Stepwise swaps in a nanobody against RidA

Target, enamine deaminase RidA from Actinomycetes: MRIERFNPPGLQPTRGVTHVVRTTGGSTLHLSGQGAYNAENRLVGPGDYYAQCTQAFANVVTALEAAGATFADVVKATYYVVGLNQESLRQFSRALHEVPGYSPDRPPASTMIGVAALAYDEMLVEFDVTAVLP

Starting nanobody, numbered sequentially along the chain: EVQLVESGGGLVQPGGSLRLSCAASGGSISTYYMGWFRQAPGKEREFVAAITGIRGATAYADSVKGRFTISADNSKNTAYLQMNSLKPEDTAVYYCAKGWNPYSADWGQGTLVTVSS

Folding the sequences together gives this model.
Amino acid sequence: MRIERFNPPGLQPTRGVTHVVRTTGGSTLHLSGQGAYNAENRLVGPGDYYAQCTQAFANVVTALEAAGATFADVVKATYYVVGLNQESLRQFSRALHEVPGYSPDRPPASTMIGVAALAYDEMLVEFDVTAVLP
Amino acid sequence: EVQLVESGGGLVQPGGSLRLSCAASGGSISTYYMGWFRQAPGKEREFVAAITGIRGATAYADSVKGRFTISADNSKNTAYLQMNSLKPEDTAVYYCAKGWNPYSADWGQGTLVTVSS
Repeated sequence: MRIERFNPPGLQPTRGVTHVVRTTGGSTLHLSGQGAYNAENRLVGPGDYYAQCTQAFANVVTALEAAGATFADVVKATYYVVGLNQESLRQFSRALHEVPGYSPDRPPASTMIGVAALAYDEMLVEFDVTAVLP
Repeated sequence: EVQLVESGGGLVQPGGSLRLSCAASGGSISTYYMGWFRQAPGKEREFVAAITGIRGATAYADSVKGRFTISADNSKNTAYLQMNSLKPEDTAVYYCAKGWNPYSADWGQGTLVTVSS
């Protein structure tokens, strides 16, 4: 299995993403989008971007670990945020840098999208990731 | 419900070392994140370190990288924070947490670390 990261010089300097991630071989893990729900199906952190991001990332890591992966194995991530602005982005970034296995030097290929709503009114974030293992 | 008990705090000189422990009961730490936070007087509680229970992936705050090491012993259901090269700025009450999320955390009571001459 091989994972190659590169940022072509013709593209903008990266800000928390890798422009291209090529994977060859291995197993691909596709996670369902993760919101800030706990195991009792209650939302953690109503109105609180940091709390919801932290819980949603914890759910991503739980799913990855159950499949034998860590966040370091994530190659593609799409982050959905209700009310995306400089403050919610700052809280997202704070939570991301606390995720075991995340490295700002080797981030996944990433997209962040501000959305009008998610499936439930109380949701502020939902994270969709793909990982690759040998 | 998981119960968490921190221990190992105390008074230490700058440059010294301490090892904090977080013993869990009522549930296993092996399937989720364990985190350490700290809170200095008059400041917000801040993230220090986290570790996953199965694969041992870690994260550290920039202010402690290279000085602190988080670990877990799943057989003792205990997480640890080894704190080396302590500075006065590390003075705080240290809390362990399940999942490092303040709203869903099973928090311990905290243990005081004082770094002072």

All structures were computer models, and the effects on binding were predicted from them rather than measured.

Step 1. Predicted affinity after swapping CDR2 Arg55 to Leu stood level with that of the starting design, the first reference. Arginine had lain against target Glu65 and Thr70 and hydrogen-bonded to the backbone of Gly68. Leucine lost that bond but covered the target loop from Gly68 to Thr70 and kept the backbone bond to Glu65, while binder Ile54 lost its own. The added packing may have offset the lost bonds. The swap was not kept.

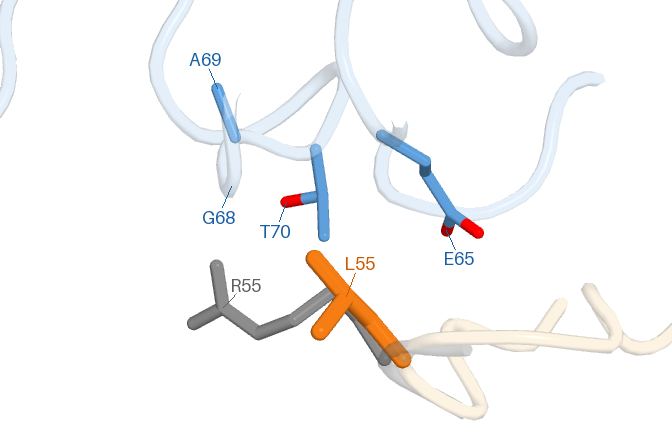
Arg55 to Leu beside target Glu65, Gly68, Ala69 and Thr70, with the old side chain gray, the new one orange and target residues blue, as in every close-up. Throughout, dashed lines are the polar contacts of just the one model drawn; the text counts only contacts that most of the models share.

Step 2. Changing Ile54 to Arg and Ala57 to Val, both in CDR2, seemed to help predicted binding. Isoleucine had rested on target Glu65 and bonded to it through the backbone, whereas arginine formed a salt bridge with this acidic helix residue. Valine put more nonpolar bulk where alanine had met target Thr70 and Pro100. The pose also shifted: binder Thr52 left Glu65 and Pro100, Tyr33 gained packing and a hydrogen bond with Glu65, and Asn101 reached target Ala58. Neither swap could be credited alone. Both were carried into a new reference.

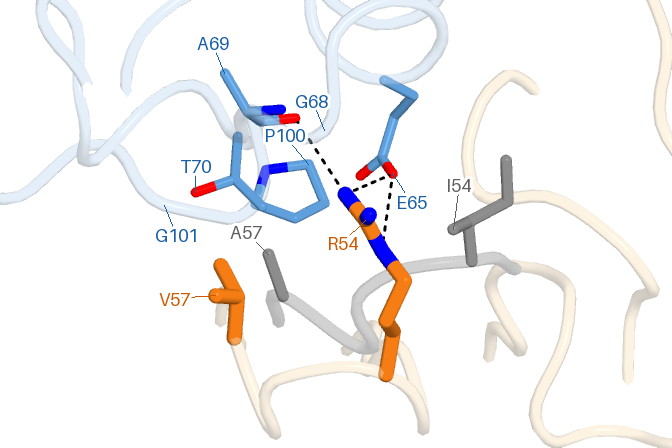
Ile54 to Arg and Ala57 to Val, with target Glu65, Thr70, Pro100 and Gly101.

Step 3. After Ser28 to Thr in CDR1 and Ser104 to Asn in CDR3, the binder was expected to match the reference in affinity. Neither position held a lasting contact with the target before or after, which probably explained why these small polar exchanges mattered so little. Both serines stayed.

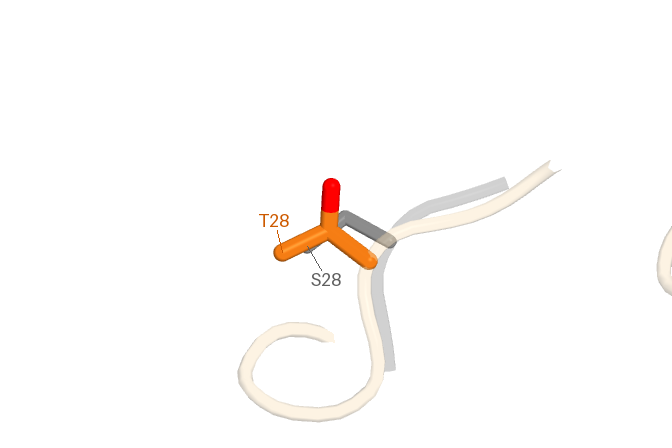
Ser28 to Thr, with no target residue near enough to draw.

Step 4. The CDR3 variant with Asn101 to Leu and Tyr103 to Leu showed sharply reduced predicted binding. In the reference, Asn101 hydrogen-bonded to target Gln55 and touched Ala58, while the Tyr103 ring lay on target Val44, Ala51 and Thr54. The variant could not be placed reliably, so its contacts were unknown. Leucine could supply neither an amide's hydrogen bonds nor a broad aromatic face, but this step did not show which loss mattered. The pair was dropped.

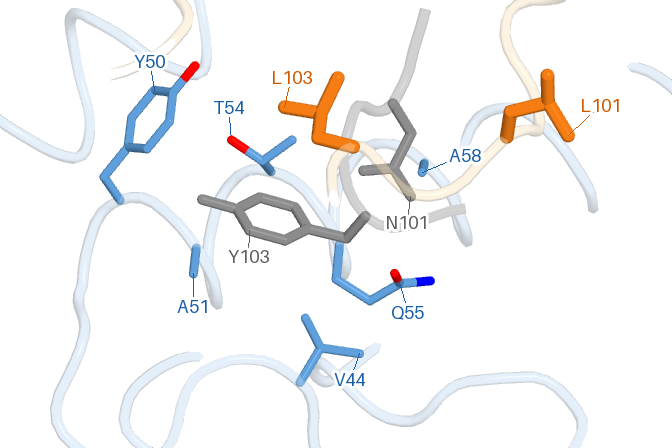
Asn101 to Leu and Tyr103 to Leu, laid onto the reference pose near target Val44, Ala51, Thr54, Gln55 and Ala58.

Step 5. Tyr33 to Ser in CDR1, together with Arg54 to His in CDR2, rendered the binder less potent at binding in the model. Tyrosine had covered target Val61, Glu65 and Pro100 and hydrogen-bonded to Glu65; the short serine held no stable contact. Histidine traded the salt bridge to Glu65 for packing and a backbone bond. Binder Thr52 returned to Glu65 and Pro100, but Ala59 lost target Glu98, and Trp100 lost target Phe57 and Val99. The cost may have come from this wider loosening as well as from the swapped side chains. Neither swap was kept.

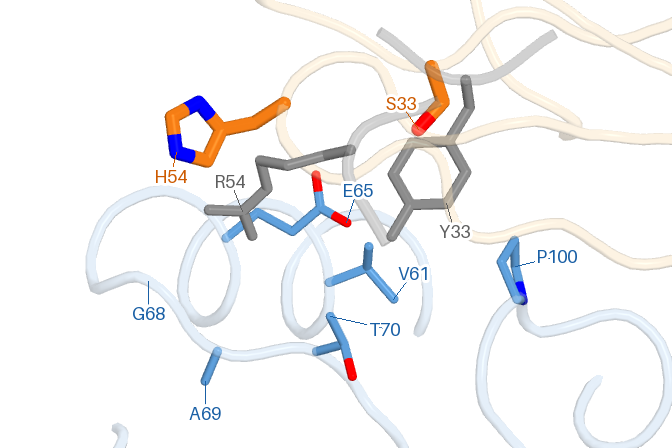
Tyr33 to Ser and Arg54 to His, with target Val61, Glu65, Thr70 and Pro100.

Step 6. Computed affinity after Ser104 to Asn alone stood even with that of the reference. As in step 3, neither side chain engaged the target steadily, although the adjacent binder Tyr103 was part of the interface. Serine was retained.

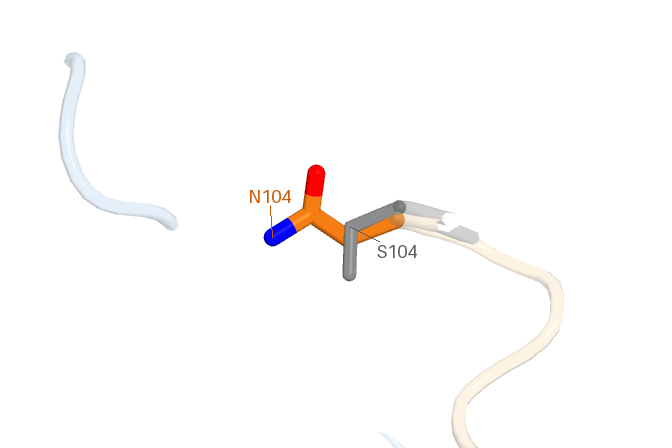
Ser104 to Asn, with no target residue close enough to show.

Step 7. The Thr52 to Asn change in CDR2 appeared to improve predicted binding. Threonine had made no lasting target contact since step 2, and asparagine only grazed target Glu65. An amide could suit the edge of a carboxylate, but so faint a contact did not explain the gain. This variant became the reference.

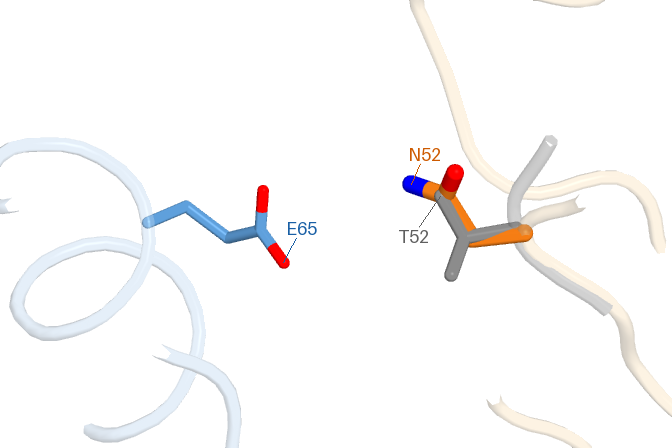
Thr52 to Asn beside target Glu65.

Step 8. After Arg54 to Leu and Arg55 to Lys, the binder was predicted to show parity with the reference. By now Arg54 only brushed target Glu65, so leucine, which made no stable contact, gave up little. Lysine lost the bond from Arg55 to the target Gly68 backbone, but kept a positive charge and lay along Glu65 and Thr70. This end of CDR2 seemed tolerant. Both arginines stayed.

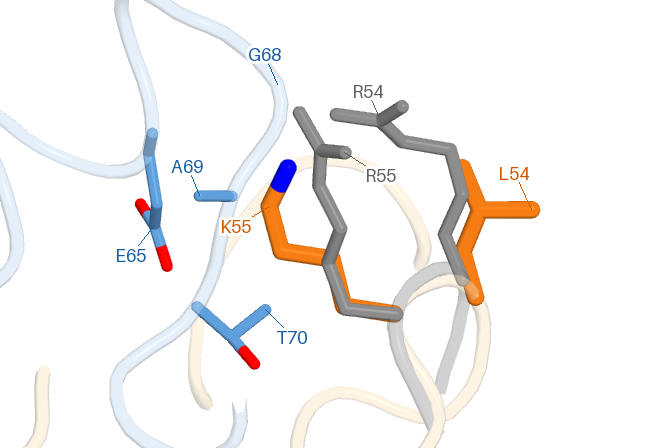
Arg54 to Leu and Arg55 to Lys, with target Glu65, Gly68, Ala69 and Thr70.

Step 9. The variant with Ser28 to Thr and Thr31 to Ser showed unchanged binding in the model. The swaps added a methyl group at one CDR1 position and removed one at another, and neither position had a consistent hold on the target in either form. They were not carried forward.

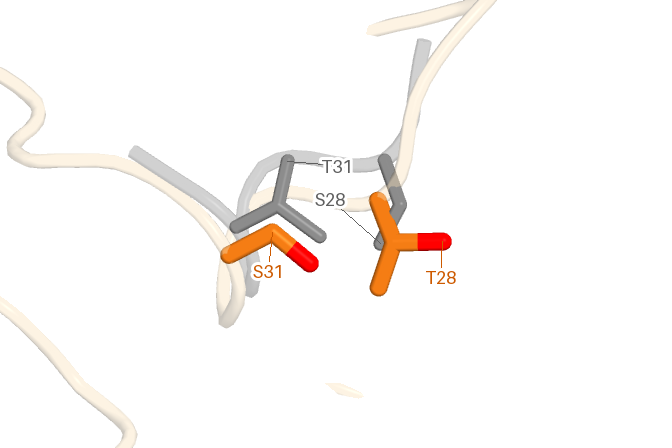
Ser28 to Thr and Thr31 to Ser, with no target residue in drawing range.

Step 10. Tyr33 to His in CDR1, with Tyr103 to Asp in CDR3, rendered the binder far less potent by prediction. No dependable pose emerged. Histidine shortened the side chain that had spanned target Val61, Glu65 and Pro100. Aspartate put a charge where a ring had covered the largely nonpolar patch of target Val44, Ala51 and Thr54. Burying a carboxylate there would plausibly be costly, but the two effects were not separated. Both swaps were dropped.

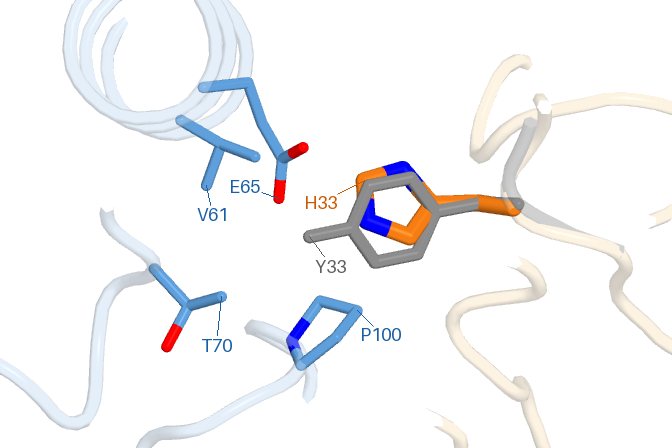
Tyr33 to His, laid onto the reference pose near target Val61, Glu65, Thr70 and Pro100.

Step 11. Predicted affinity after Asn101 to Leu alone stood far below that of the reference. Leucine packed against target Thr54 and Ala58 but could not reproduce the hydrogen bond to Gln55, and binder Tyr103 slipped off target Ala51. Nonpolar contact with this helix was apparently a poor substitute for the amide pairing. This swap could by itself have accounted for the loss in step 4. Asn101 stayed.

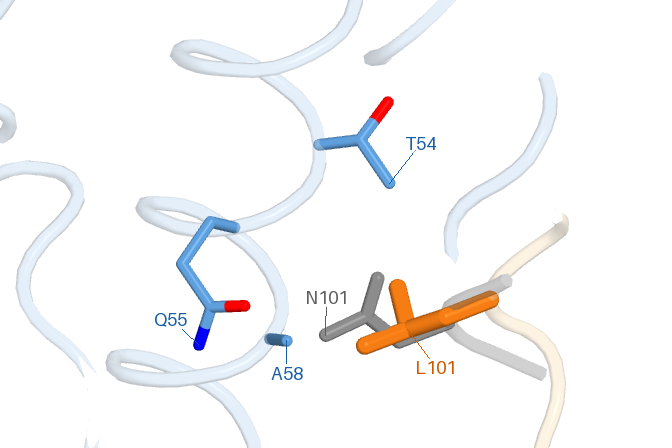
Asn101 to Leu, with target Thr54, Gln55 and Ala58.

Step 12. Combining Arg55 to Pro in CDR2 with Asn101 to Thr in CDR3 seemed to hurt predicted binding badly. Proline lost arginine's hold on target Gly68 and Thr70, and binder Val57 came away from target Gly101. Threonine touched target Thr54 but made no bond to Gln55. That missing bond echoed step 11, although proline, with its rigid ring and no backbone NH, might also have disturbed CDR2. Neither swap was kept.

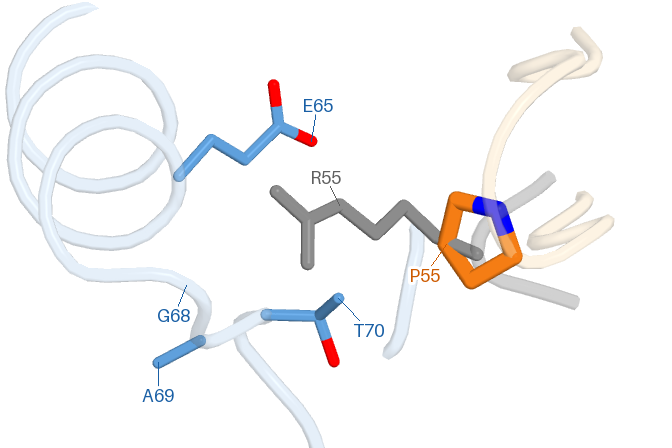
Arg55 to Pro beside target Glu65, Gly68, Ala69 and Thr70.

Step 13. After Thr58 to Ala in CDR2, the binder was expected to equal the reference in affinity. Threonine had joined target Gly101 through a hydrogen bond between the two backbones, whereas alanine only skimmed Pro100 and Gly101. The level result suggested that neither the threonine side chain nor a steady bond here was essential. Thr58 was retained.

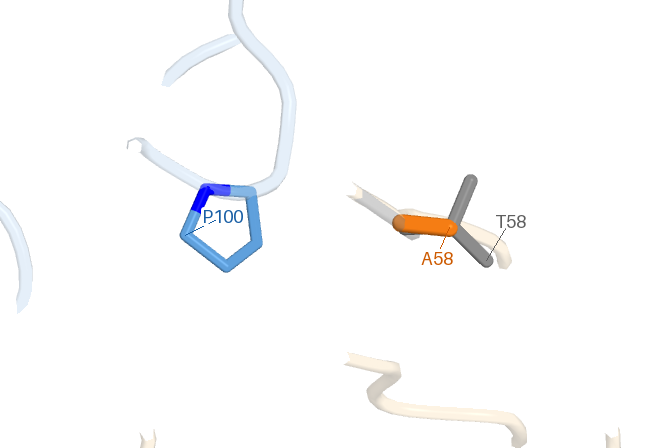
Thr58 to Ala next to target Pro100.

Step 14. The Asn101 to Ser variant showed reduced binding in the model. Serine was polar but shorter, made only faint contact with target Thr54 and Ala58, and did not bond to Gln55. Leucine, threonine and serine had all lacked that bond, which suggested that the position needed asparagine's reach and geometry as well as its polarity. The reference was unchanged.

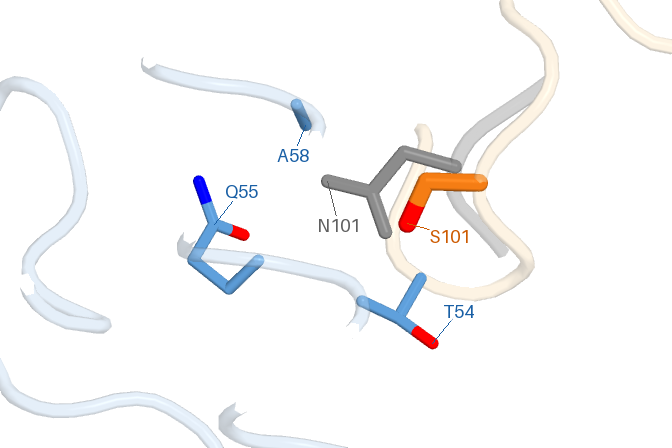
Asn101 to Ser, with target Thr54, Gln55 and Ala58.

Step 15. Arg54 to Ile, restoring the starting CDR2 residue, left the binder neither more nor less potent by prediction. A marginal touch on target Glu65 gave way to no lasting contact. Whatever the salt bridge had contributed in step 2, arginine seemed dispensable with Asn52 and Val57 in the binder. Arg54 nonetheless stayed.

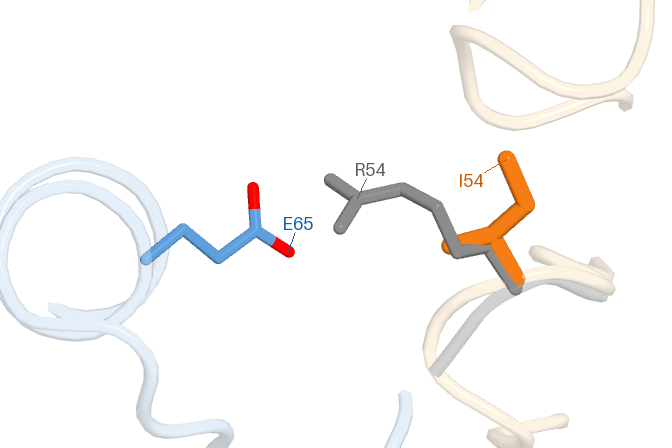
Arg54 to Ile near target Glu65.

Step 16. Modelled affinity after Tyr33 to Asn in CDR1 stood level with that of the reference. Asparagine gave up the ring's packing on target Val61, Glu65 and Pro100, and binder Ala59 also lost Pro100, but the hydrogen bond to Glu65 survived. Serine had lacked that bond in step 5, so it may have mattered more than the ring. Tyr33 was retained.

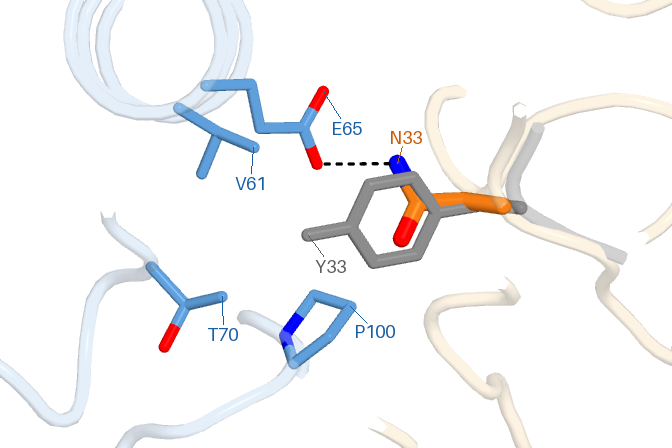
Tyr33 to Asn, with target Val61, Glu65, Thr70 and Pro100.

Step 17. Changing Pro102 to Tyr and Tyr103 to Leu in CDR3 seemed to do nothing to predicted binding. Proline had just grazed target Thr54, whereas the new tyrosine lay against Tyr50 and Thr54, and binder Asn101 also gained contact with Thr54. Leucine covered the same target Val44, Ala51 and Thr54 as the ring it replaced. An aliphatic side chain thus appeared adequate at binder position 103, at least beside Tyr102. The pair was not adopted.

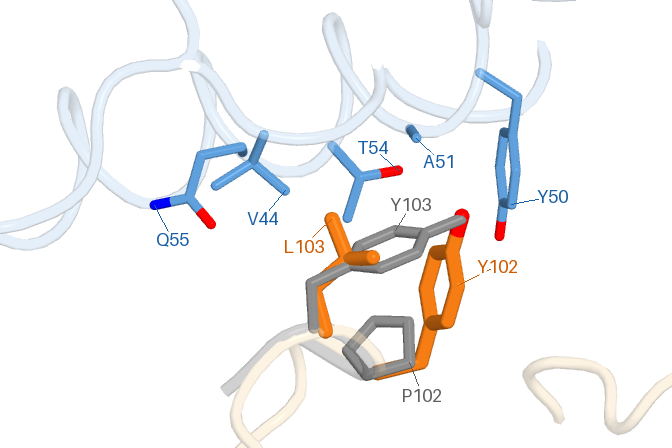
Pro102 to Tyr and Tyr103 to Leu, with target Val44, Tyr50, Ala51, Thr54 and Gln55.

The best design was the reference from step 7, carrying Thr52 to Asn, Ile54 to Arg and Ala57 to Val. Its interface was modelled with confidence, and its predicted binding was far better than that of the starting design.

Final sequence: EVQLVESGGGLVQPGGSLRLSCAASGGSISTYYMGWFRQAPGKEREFVAAINGRRGVTAYADSVKGRFTISADNSKNTAYLQMNSLKPEDTAVYYCAKGWNPYSADWGQGTLVTVSS

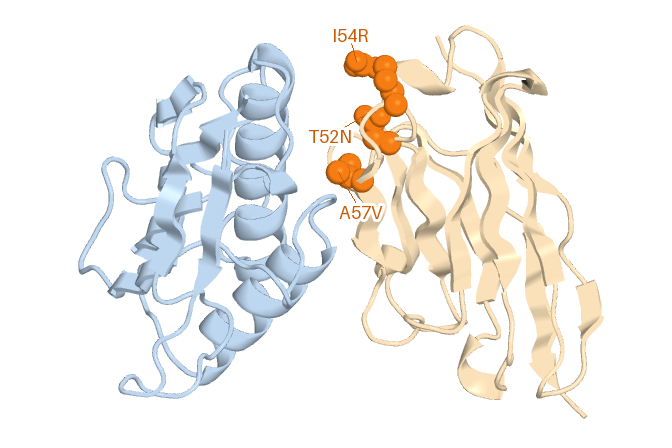
The whole final complex, with the target pale blue, the binder pale orange and the side chains that differ from the start as orange spheres.

Against this target, the predictions favored a nonpolar footprint with well-placed hydrogen bonds. The clearest preference was for Asn at binder position 101, paired with target Gln55. Position 33 appeared to need a hydrogen-bond donor reaching target Glu65, either Tyr or Asn. Position 103 suited a sizeable hydrophobic group over target Val44, Ala51 and Thr54. Binder Trp100, never swapped, covered target Phe57, Ala58, Val61, Val99 and Pro100.

In CDR2, the predictions favored Asn52, for unclear reasons, and the best design had compact Val57 and Ala59 against the target's Pro100 loop. Framework Phe47 met target Glu98 and framework Asp62 bonded to target His97, though neither was tested. Binder positions 28, 31, 54, 58 and 104 tolerated substitution, and position 55 accepted Leu or Lys.

The predictions argued most firmly against replacing binder Asn101. They also counselled caution with Ser or His at 33, Pro at 55 and Asp at 103, although each of these appeared only alongside another swap.